# Reshaping a nanobody interface, one side chain at a time

The target is a gamma-butyrobetaine hydroxylase-like N-terminal domain-containing protein from Hyphomicrobiales.

Target sequence: MGLQPQSTVDGPLFDANDAPEEIVVARGGRDFRMSWTDGSKAETGAEQLRLRCRCAWCTRARADGEFPNAFEDVAIVAIEPFGAHAAHIRFSDGHDRGIFPWTYLRGIATGAAEAAVRPRG

Starting nanobody, numbered sequentially along its chain: QVQLVESGGGLVQAGGSLRLSCAASGRIPSTLILGWFRQAPGKERDIVAAIQWGSGMKYYADSVKGRFTISRDNAKNTVYLQMNSLKPEDTAVYYCNANLNLYPTDPSYGSWGQGTQVTVSS

This is the structural model for those sequences.
């Protein structure tokens, strides 16, 4: 059994593979592709990200039954790294509240992540 | 307050290569993103490639992915753009930019260099 604290190996408390090493944005911001150091790749669309935004305003709109089923022609217009683990993504519809963990972005792009966990009773 | 100076532009035949340099003066924060934009006459300034100084995370425009490579040299405070397989449509003034966005579509942000001309002859 190893005796070293887990944090002494890699400094910060996050997985070095969380963030992609490279991103590409295509078709005027409608496509978003990510590549990681392990050679894996994933691609998704701006609309898929917009539909899966988890900010407080989007969460409230879903709860009220007022969240749109589609965002026609929506595009990414900015990507700012937000700490080591997330990106702040702004959309062409003026929505600028989206903080997306890189693991969540990967999950959206691979079809592995759901937009929200079901509430428990 | 980061000052940026580009160099390495010139005239080259289609299919050729050039390497642009952007030397930054002053301390570069690890979160700063250095990138390249280009502007052809009468056109808007377009993002080409970017790199976050500390992490090395990179962005490429789809039109240059596979042909251009962005890199940095910490010891020289310099970002490079290696441009291979150049085409006449790559002809533009190339500008170095410092900002906080990895995909900045609004060119009003950040600090800019004076630009370096790249001309690709057919």
């Amino acid at each position: 059994m190893g005796l070293q604290p887990q944090s002494t190996v890699d400094g910060p408390l996050f997985d070095a593979n969380d963030a992609p090493e490279e991103i590409v944005v295509a078709r005027g911001g409608r496509d978003f592709r990510m590549s990681w150091t392990d050679g894996s790749k994933a691609e998704t669309g701006a609309e898929q990200l917009r539909l899966r935004c988890r900010c407080a305003w989007c969460t409230r709109a879903r709860a009220d039954g007022e969240f749109p089923n589609a965002f026609e022609d929506v595009a990414i217009v900015a990507i700012e790294p937000f700490g080591a683990h997330a990106a702040h993504i702004r959309f062409s519809d003026g929505h600028d509240r989206g903080i997306f963990p890189w693991t969540y972005l990967r999950g959206i792009a691979t079809g592995a992540a759901e937009a929200a966990v079901r509430p428990r009773g | 307050q980061v000052q940026l100076v580009e160099s390495g532009g010139g005239l080259v035949q289609a299919g050729g290569s050039l390497r642009l340099s952007c030397a930054a003066s002053g301390r570069i924060p690890s979160t700063l993103i250095l990138g390249w934009f280009r502007q052809a006459p009468g056109k808007e300034r377009d993002i080409v490639a970017a790199i976050q100084w500390g992490s090395g995370m990179k962005y490429y425009a789809d039109s240059v992915k596979g042909r251009f490579t962005i890199s940095r040299d910490n010891a020289k405070n310099t970002v490079y753009l290696q441009m291979n397989s150049l085409k006449p449509e790559d002809t533009a003034v190339y500008y170095c930019n410092a900002n906080l966005n990895l995909y900045p579509t609004d060119p009003s942000y950040g600090s800019w260099g004076q630009g370096t001309q790249v001309t690709v002859s057919s």

Every structure and effect described here is a computed prediction, and none has been measured.

## CDR3 and the target's strand around Ile79

If Y103A is made, the starting design is predicted to remain by far the better binder. Tyr103, in the binder's CDR3 loop, rests against target Val25, Ile76, Val77 and Ile79. With alanine there is no reliable model of the complex, probably because a methyl group cannot cover this hydrophobic patch. The starting design stays as the current lead.

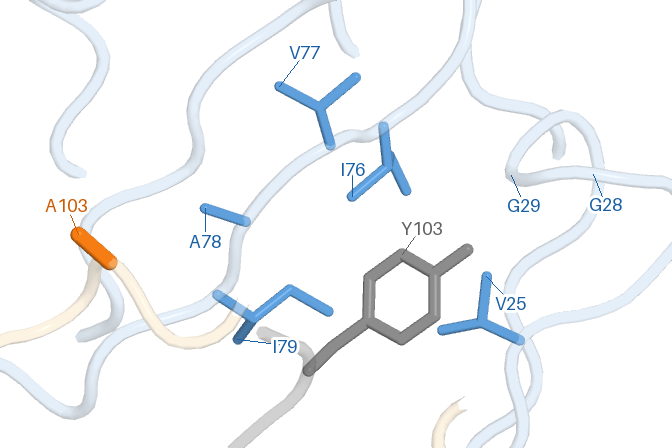
Y103A is overlaid on the earlier pose, with the old side chain gray, the new one orange and target residues, including Val25, Ile76, Val77 and Ile79, blue. Each close-up shows one of several predicted models, with close polar atoms joined by dashes; the text goes by what most predictions agree on, which may be fewer bonds.

For N101A, the affinity forecast is an improvement over the current lead. In CDR3, Asn101 only grazes target Ala78, Ile79 and Glu80, whereas alanine settles against Glu80. Binder Tyr103 also gains contact with target Ala78 and a backbone hydrogen bond to Ile79, suggesting that the smaller residue lets the loop lie closer to the strand. N101A is carried forward.

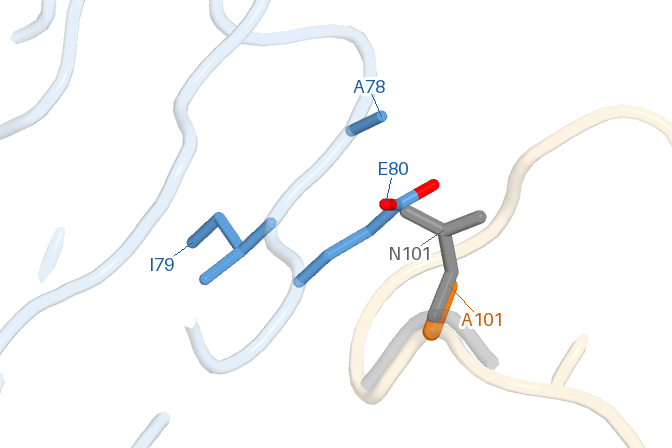
N101A is shown beside target Ala78, Ile79 and Glu80.

Y103F modifies the binder next, and its predicted affinity falls. Phenylalanine keeps the ring, its packing partners and the backbone bond to target Ile79. Only the hydroxyl is gone, and the contacts do not explain the loss.

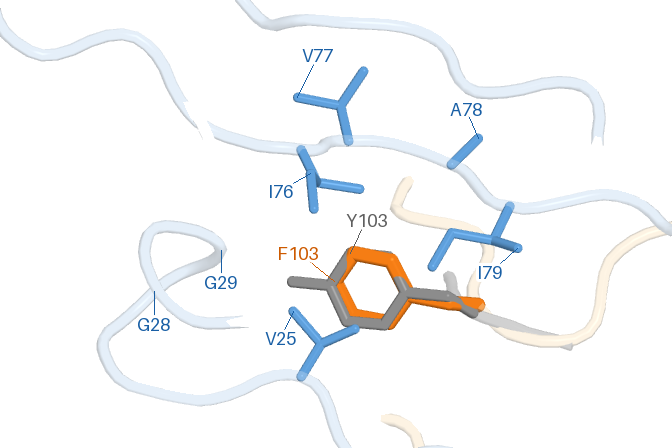
Y103F is shown with target Val25 and the stretch from Ile76 to Ile79.

## Around the target's Pro81

The Q52N variant, set against the current lead, is modelled as a roughly equivalent binder. Gln52 in CDR2 leans on target Pro81, which the shorter asparagine scarcely reaches. That contact seems to contribute little, and glutamine stays.

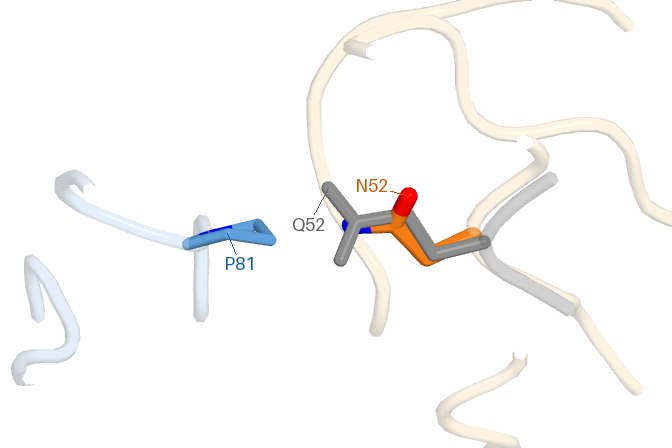
Q52N is shown near target Pro81.

With I33A, the binder is expected to bind more tightly. Ile33 in CDR1 touches target Pro81, while alanine makes no lasting contact with the target. A lost contact does not itself explain a gain, though removing a branched side chain may give neighboring loops room to settle. I33A joins N101A in the current lead.

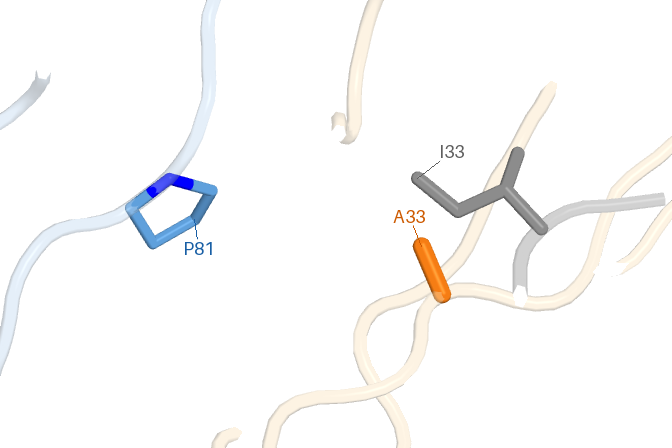
I33A is shown with target Pro81.

## The CDR2 and CDR3 edges

Carrying K58V, the binder is predicted to interact far more weakly than the current lead. Lys58 in CDR2 forms backbone hydrogen bonds with target Glu21 and Ile23, and the valine variant cannot be placed on the target with confidence. Valine could in principle make the same bonds, so the cause may be its branched shape or the loss of positive charge beside an acidic stretch.

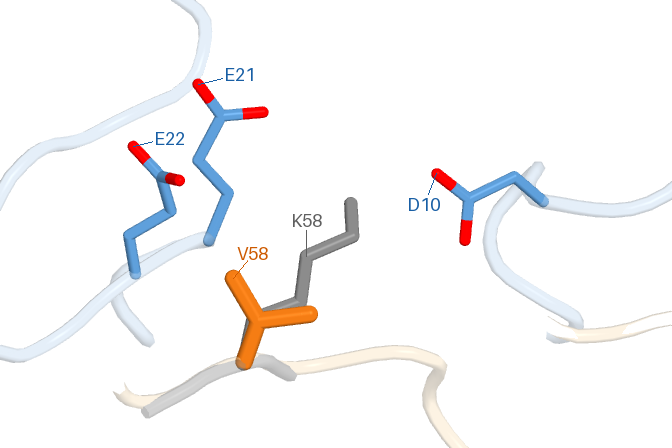
K58V is overlaid on the earlier pose, with target Asp10, Glu21 and Glu22.

If L100K goes ahead, the result should roughly match the current lead in predicted affinity. Leu100 in CDR3 only brushes target Glu80 and Pro81, and lysine does the same. No salt bridge appears, a reminder that nearby opposite charges need not pair. Leucine is retained.

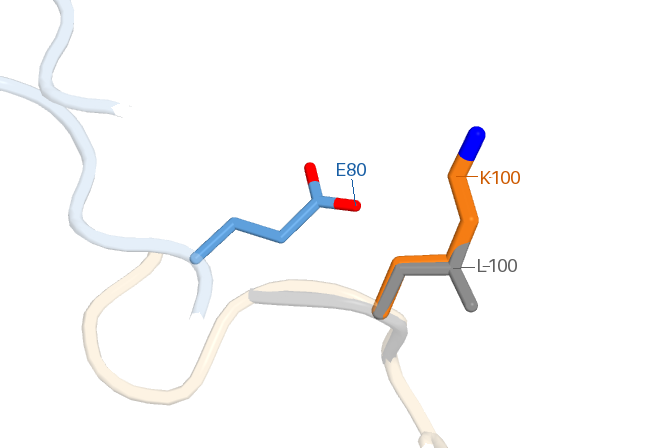
L100K is shown near target Glu80.

For Y103F, now tried with Ala33 in the binder, the affinity forecast is a steep decline from the current lead. The ring again meets target Val25 and Ile76 through Ile79, with the backbone bond intact. These unchanged contacts leave the larger penalty unexplained.

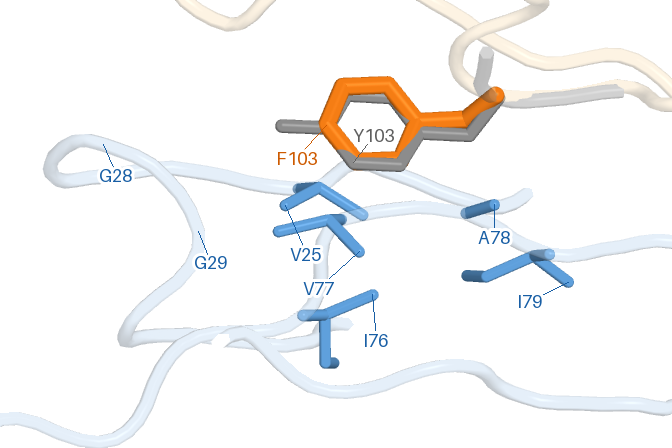
Y103F is shown among target Val25, Ile76, Val77, Ala78 and Ile79.

When S55E is introduced, computed affinity falls sharply. Neither serine nor glutamate holds a stable target contact from this CDR2 position, yet the binder shifts on the target. The larger, charged residue may alter the loop's shape or its electrostatic fit, so a position without contacts is not necessarily free to change.

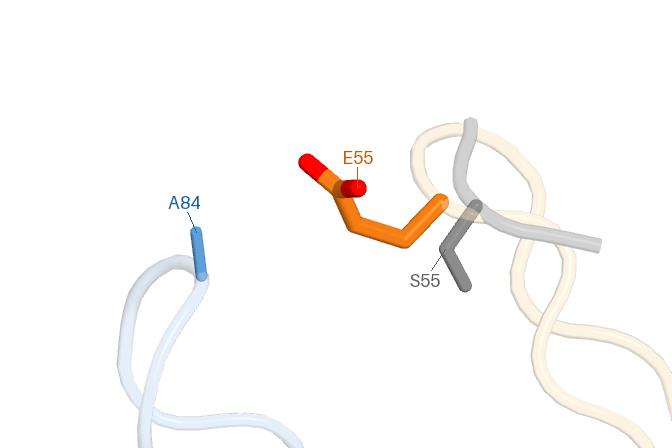
S55E is shown with target Ala84.

## CDR3 along the target's Val77 to Glu80

The L100I variant is predicted to be about as good a binder as the current lead. Isoleucine sits against target Glu80, where leucine only skims Glu80 and Pro81. The closer fit brings no evident benefit, and the substitution is not kept.

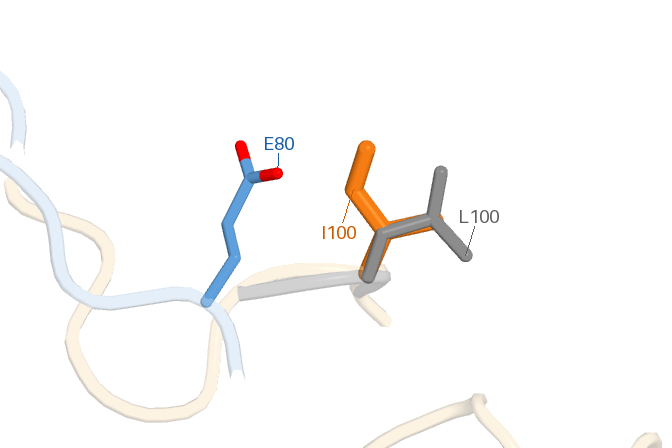
L100I is shown beside target Glu80.

With Y103D, the binder is expected to bind much less tightly. Tyrosine's packing and its backbone bond to target Ile79 give way to a complex with no dependable arrangement. Aspartate is short and charged, and burying it against valines and isoleucines is likely to be costly.

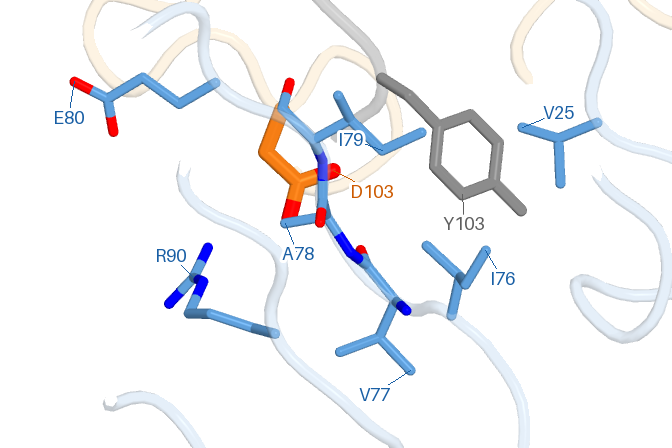
Y103D is overlaid on the earlier pose, with target Val25, Ile76 through Glu80, and Arg90.

Carrying P104L, the binder forms a modelled interaction stronger than that of the current lead. Pro104 in CDR3 hardly reaches target Val77, whereas leucine lies against Ala78, and binder Leu100 now meets target Glu80. Added hydrophobic contact may help, as may freeing the backbone from proline's ring. P104L is carried forward with I33A and N101A.

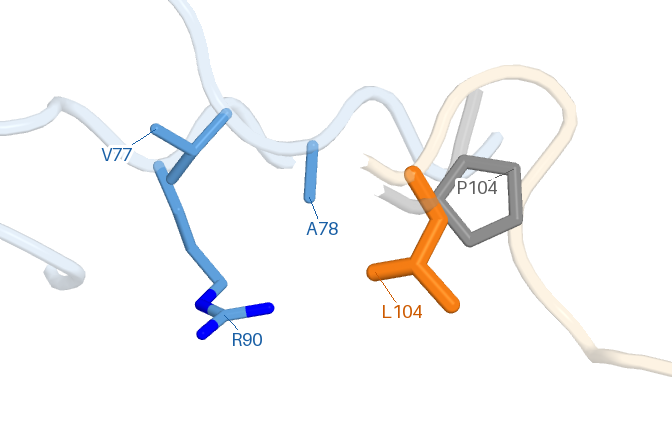
P104L is shown with target Val77, Ala78 and Arg90.

## Binder position 103 and its surroundings

If Y103R is made, the current lead is predicted to be much the better binder. Of tyrosine's contacts, arginine keeps only target Ala78, and it comes close to target Arg90, where like charges probably repel. The interface also rearranges. Binder Tyr60 and Asp62 gain backbone bonds to target Val25, and binder Ala101 regains a contact with Glu80 that the current lead lacks. Meanwhile, binder Tyr59 loses target Val24, and binder Leu102 loses its packing against Ile23 and Pro81.

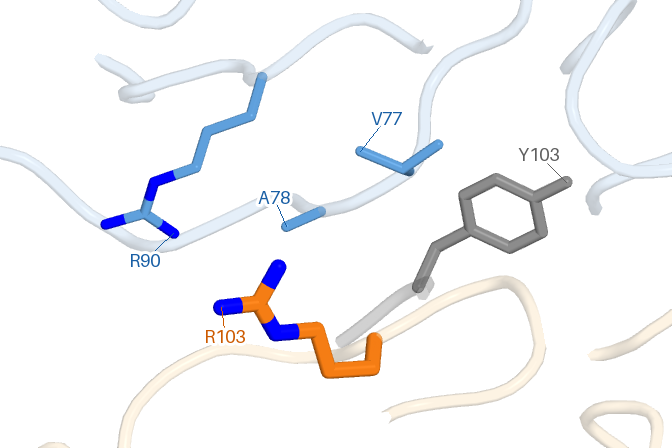
Y103R is shown with target Val77, Ala78 and Arg90, with the old binder overlaid on the new pose.

For Y103K, the affinity forecast is a large decline from the current lead. Lysine gives up all of tyrosine's contacts and also brings a positive charge near target Arg90. Binder Met57 picks up target Pro20 and Ile23, and binder Tyr60 gains a backbone bond to Val25. These additions apparently cannot offset the missing ring, especially as binder Tyr59, Leu100 and Leu102 part from target Val24, Glu80 and Ile23, respectively.

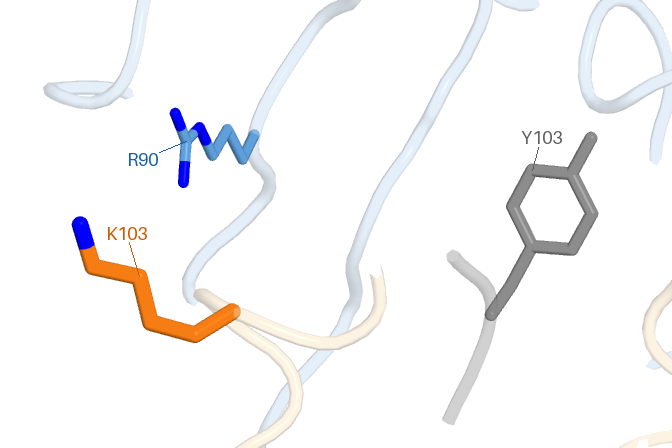
Y103K is shown near target Arg90, with the old binder overlaid on the new pose.

When the binder is modified by Y103L, its predicted affinity drops steeply. Leucine makes only glancing contact with target Val77, Ala78 and Arg90, the backbone bond to Ile79 disappears, and binder Leu100 slips off target Glu80. Hydrophobicity alone seems insufficient without the reach and flat face of a ring.

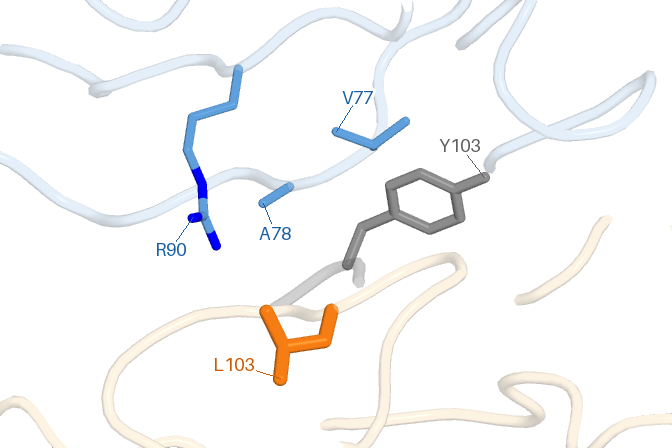
Y103L is shown with target Val77, Ala78 and Arg90, with the old binder overlaid on the new pose.

The Y103F variant, set against a current lead that now contains Leu104, is modelled as an approximately equivalent binder. Phenylalanine once more preserves tyrosine's packing and its backbone bond to target Ile79. Leu104 may make the hydroxyl more dispensable, although the contacts do not show how. Tyrosine is retained.

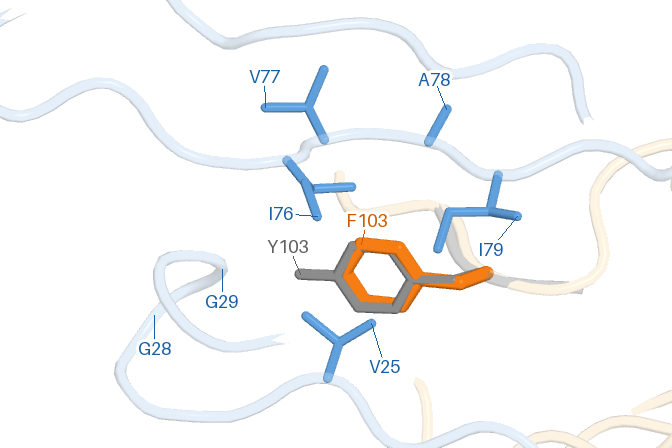
Y103F is shown against target Val25 and Ile76 through Ile79.

## The interface as a whole

The best design is I33A+N101A+P104L. It is predicted to bind far better than the starting nanobody, and its interface is modelled with confidence.

Final sequence: QVQLVESGGGLVQAGGSLRLSCAASGRIPSTLALGWFRQAPGKERDIVAAIQWGSGMKYYADSVKGRFTISRDNAKNTVYLQMNSLKPEDTAVYYCNANLALYLTDPSYGSWGQGTQVTVSS

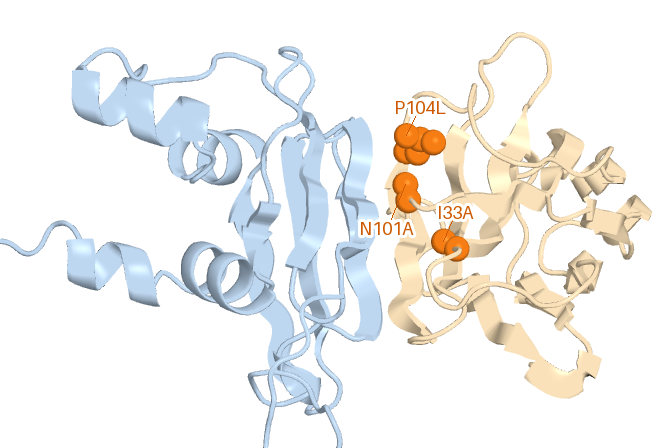
The final complex has the target in pale blue and the binder in pale orange, with the side chains of I33A+N101A+P104L as orange spheres.

Against this target, the predictions favor a binder that lays CDR3 along one target strand and the CDR2 region along another. Binder Leu102, Tyr103 and Thr105 make backbone bonds to target Ile79 or Val77, while binder Lys58 and Tyr60 pair with the strand containing Glu21 and Ile23. Binder Met57 and Tyr59 add hydrophobic packing, and framework Asp62 and Lys65 form salt bridges with target Arg33 and Glu22. Among these binder positions only 58 and 103 are varied, so the other roles rest on the modelled structure alone.

The clearest preference is for an aromatic ring at binder position 103. Tyrosine is the safest choice, since phenylalanine matches it in only one background. The predictions also favor small alanines at 33 and 101 and leucine at 104, while positions 52 and 100 tolerate the alternatives tried. They argue against valine in place of Lys58, glutamate at 55, and small, aliphatic or charged side chains at 103.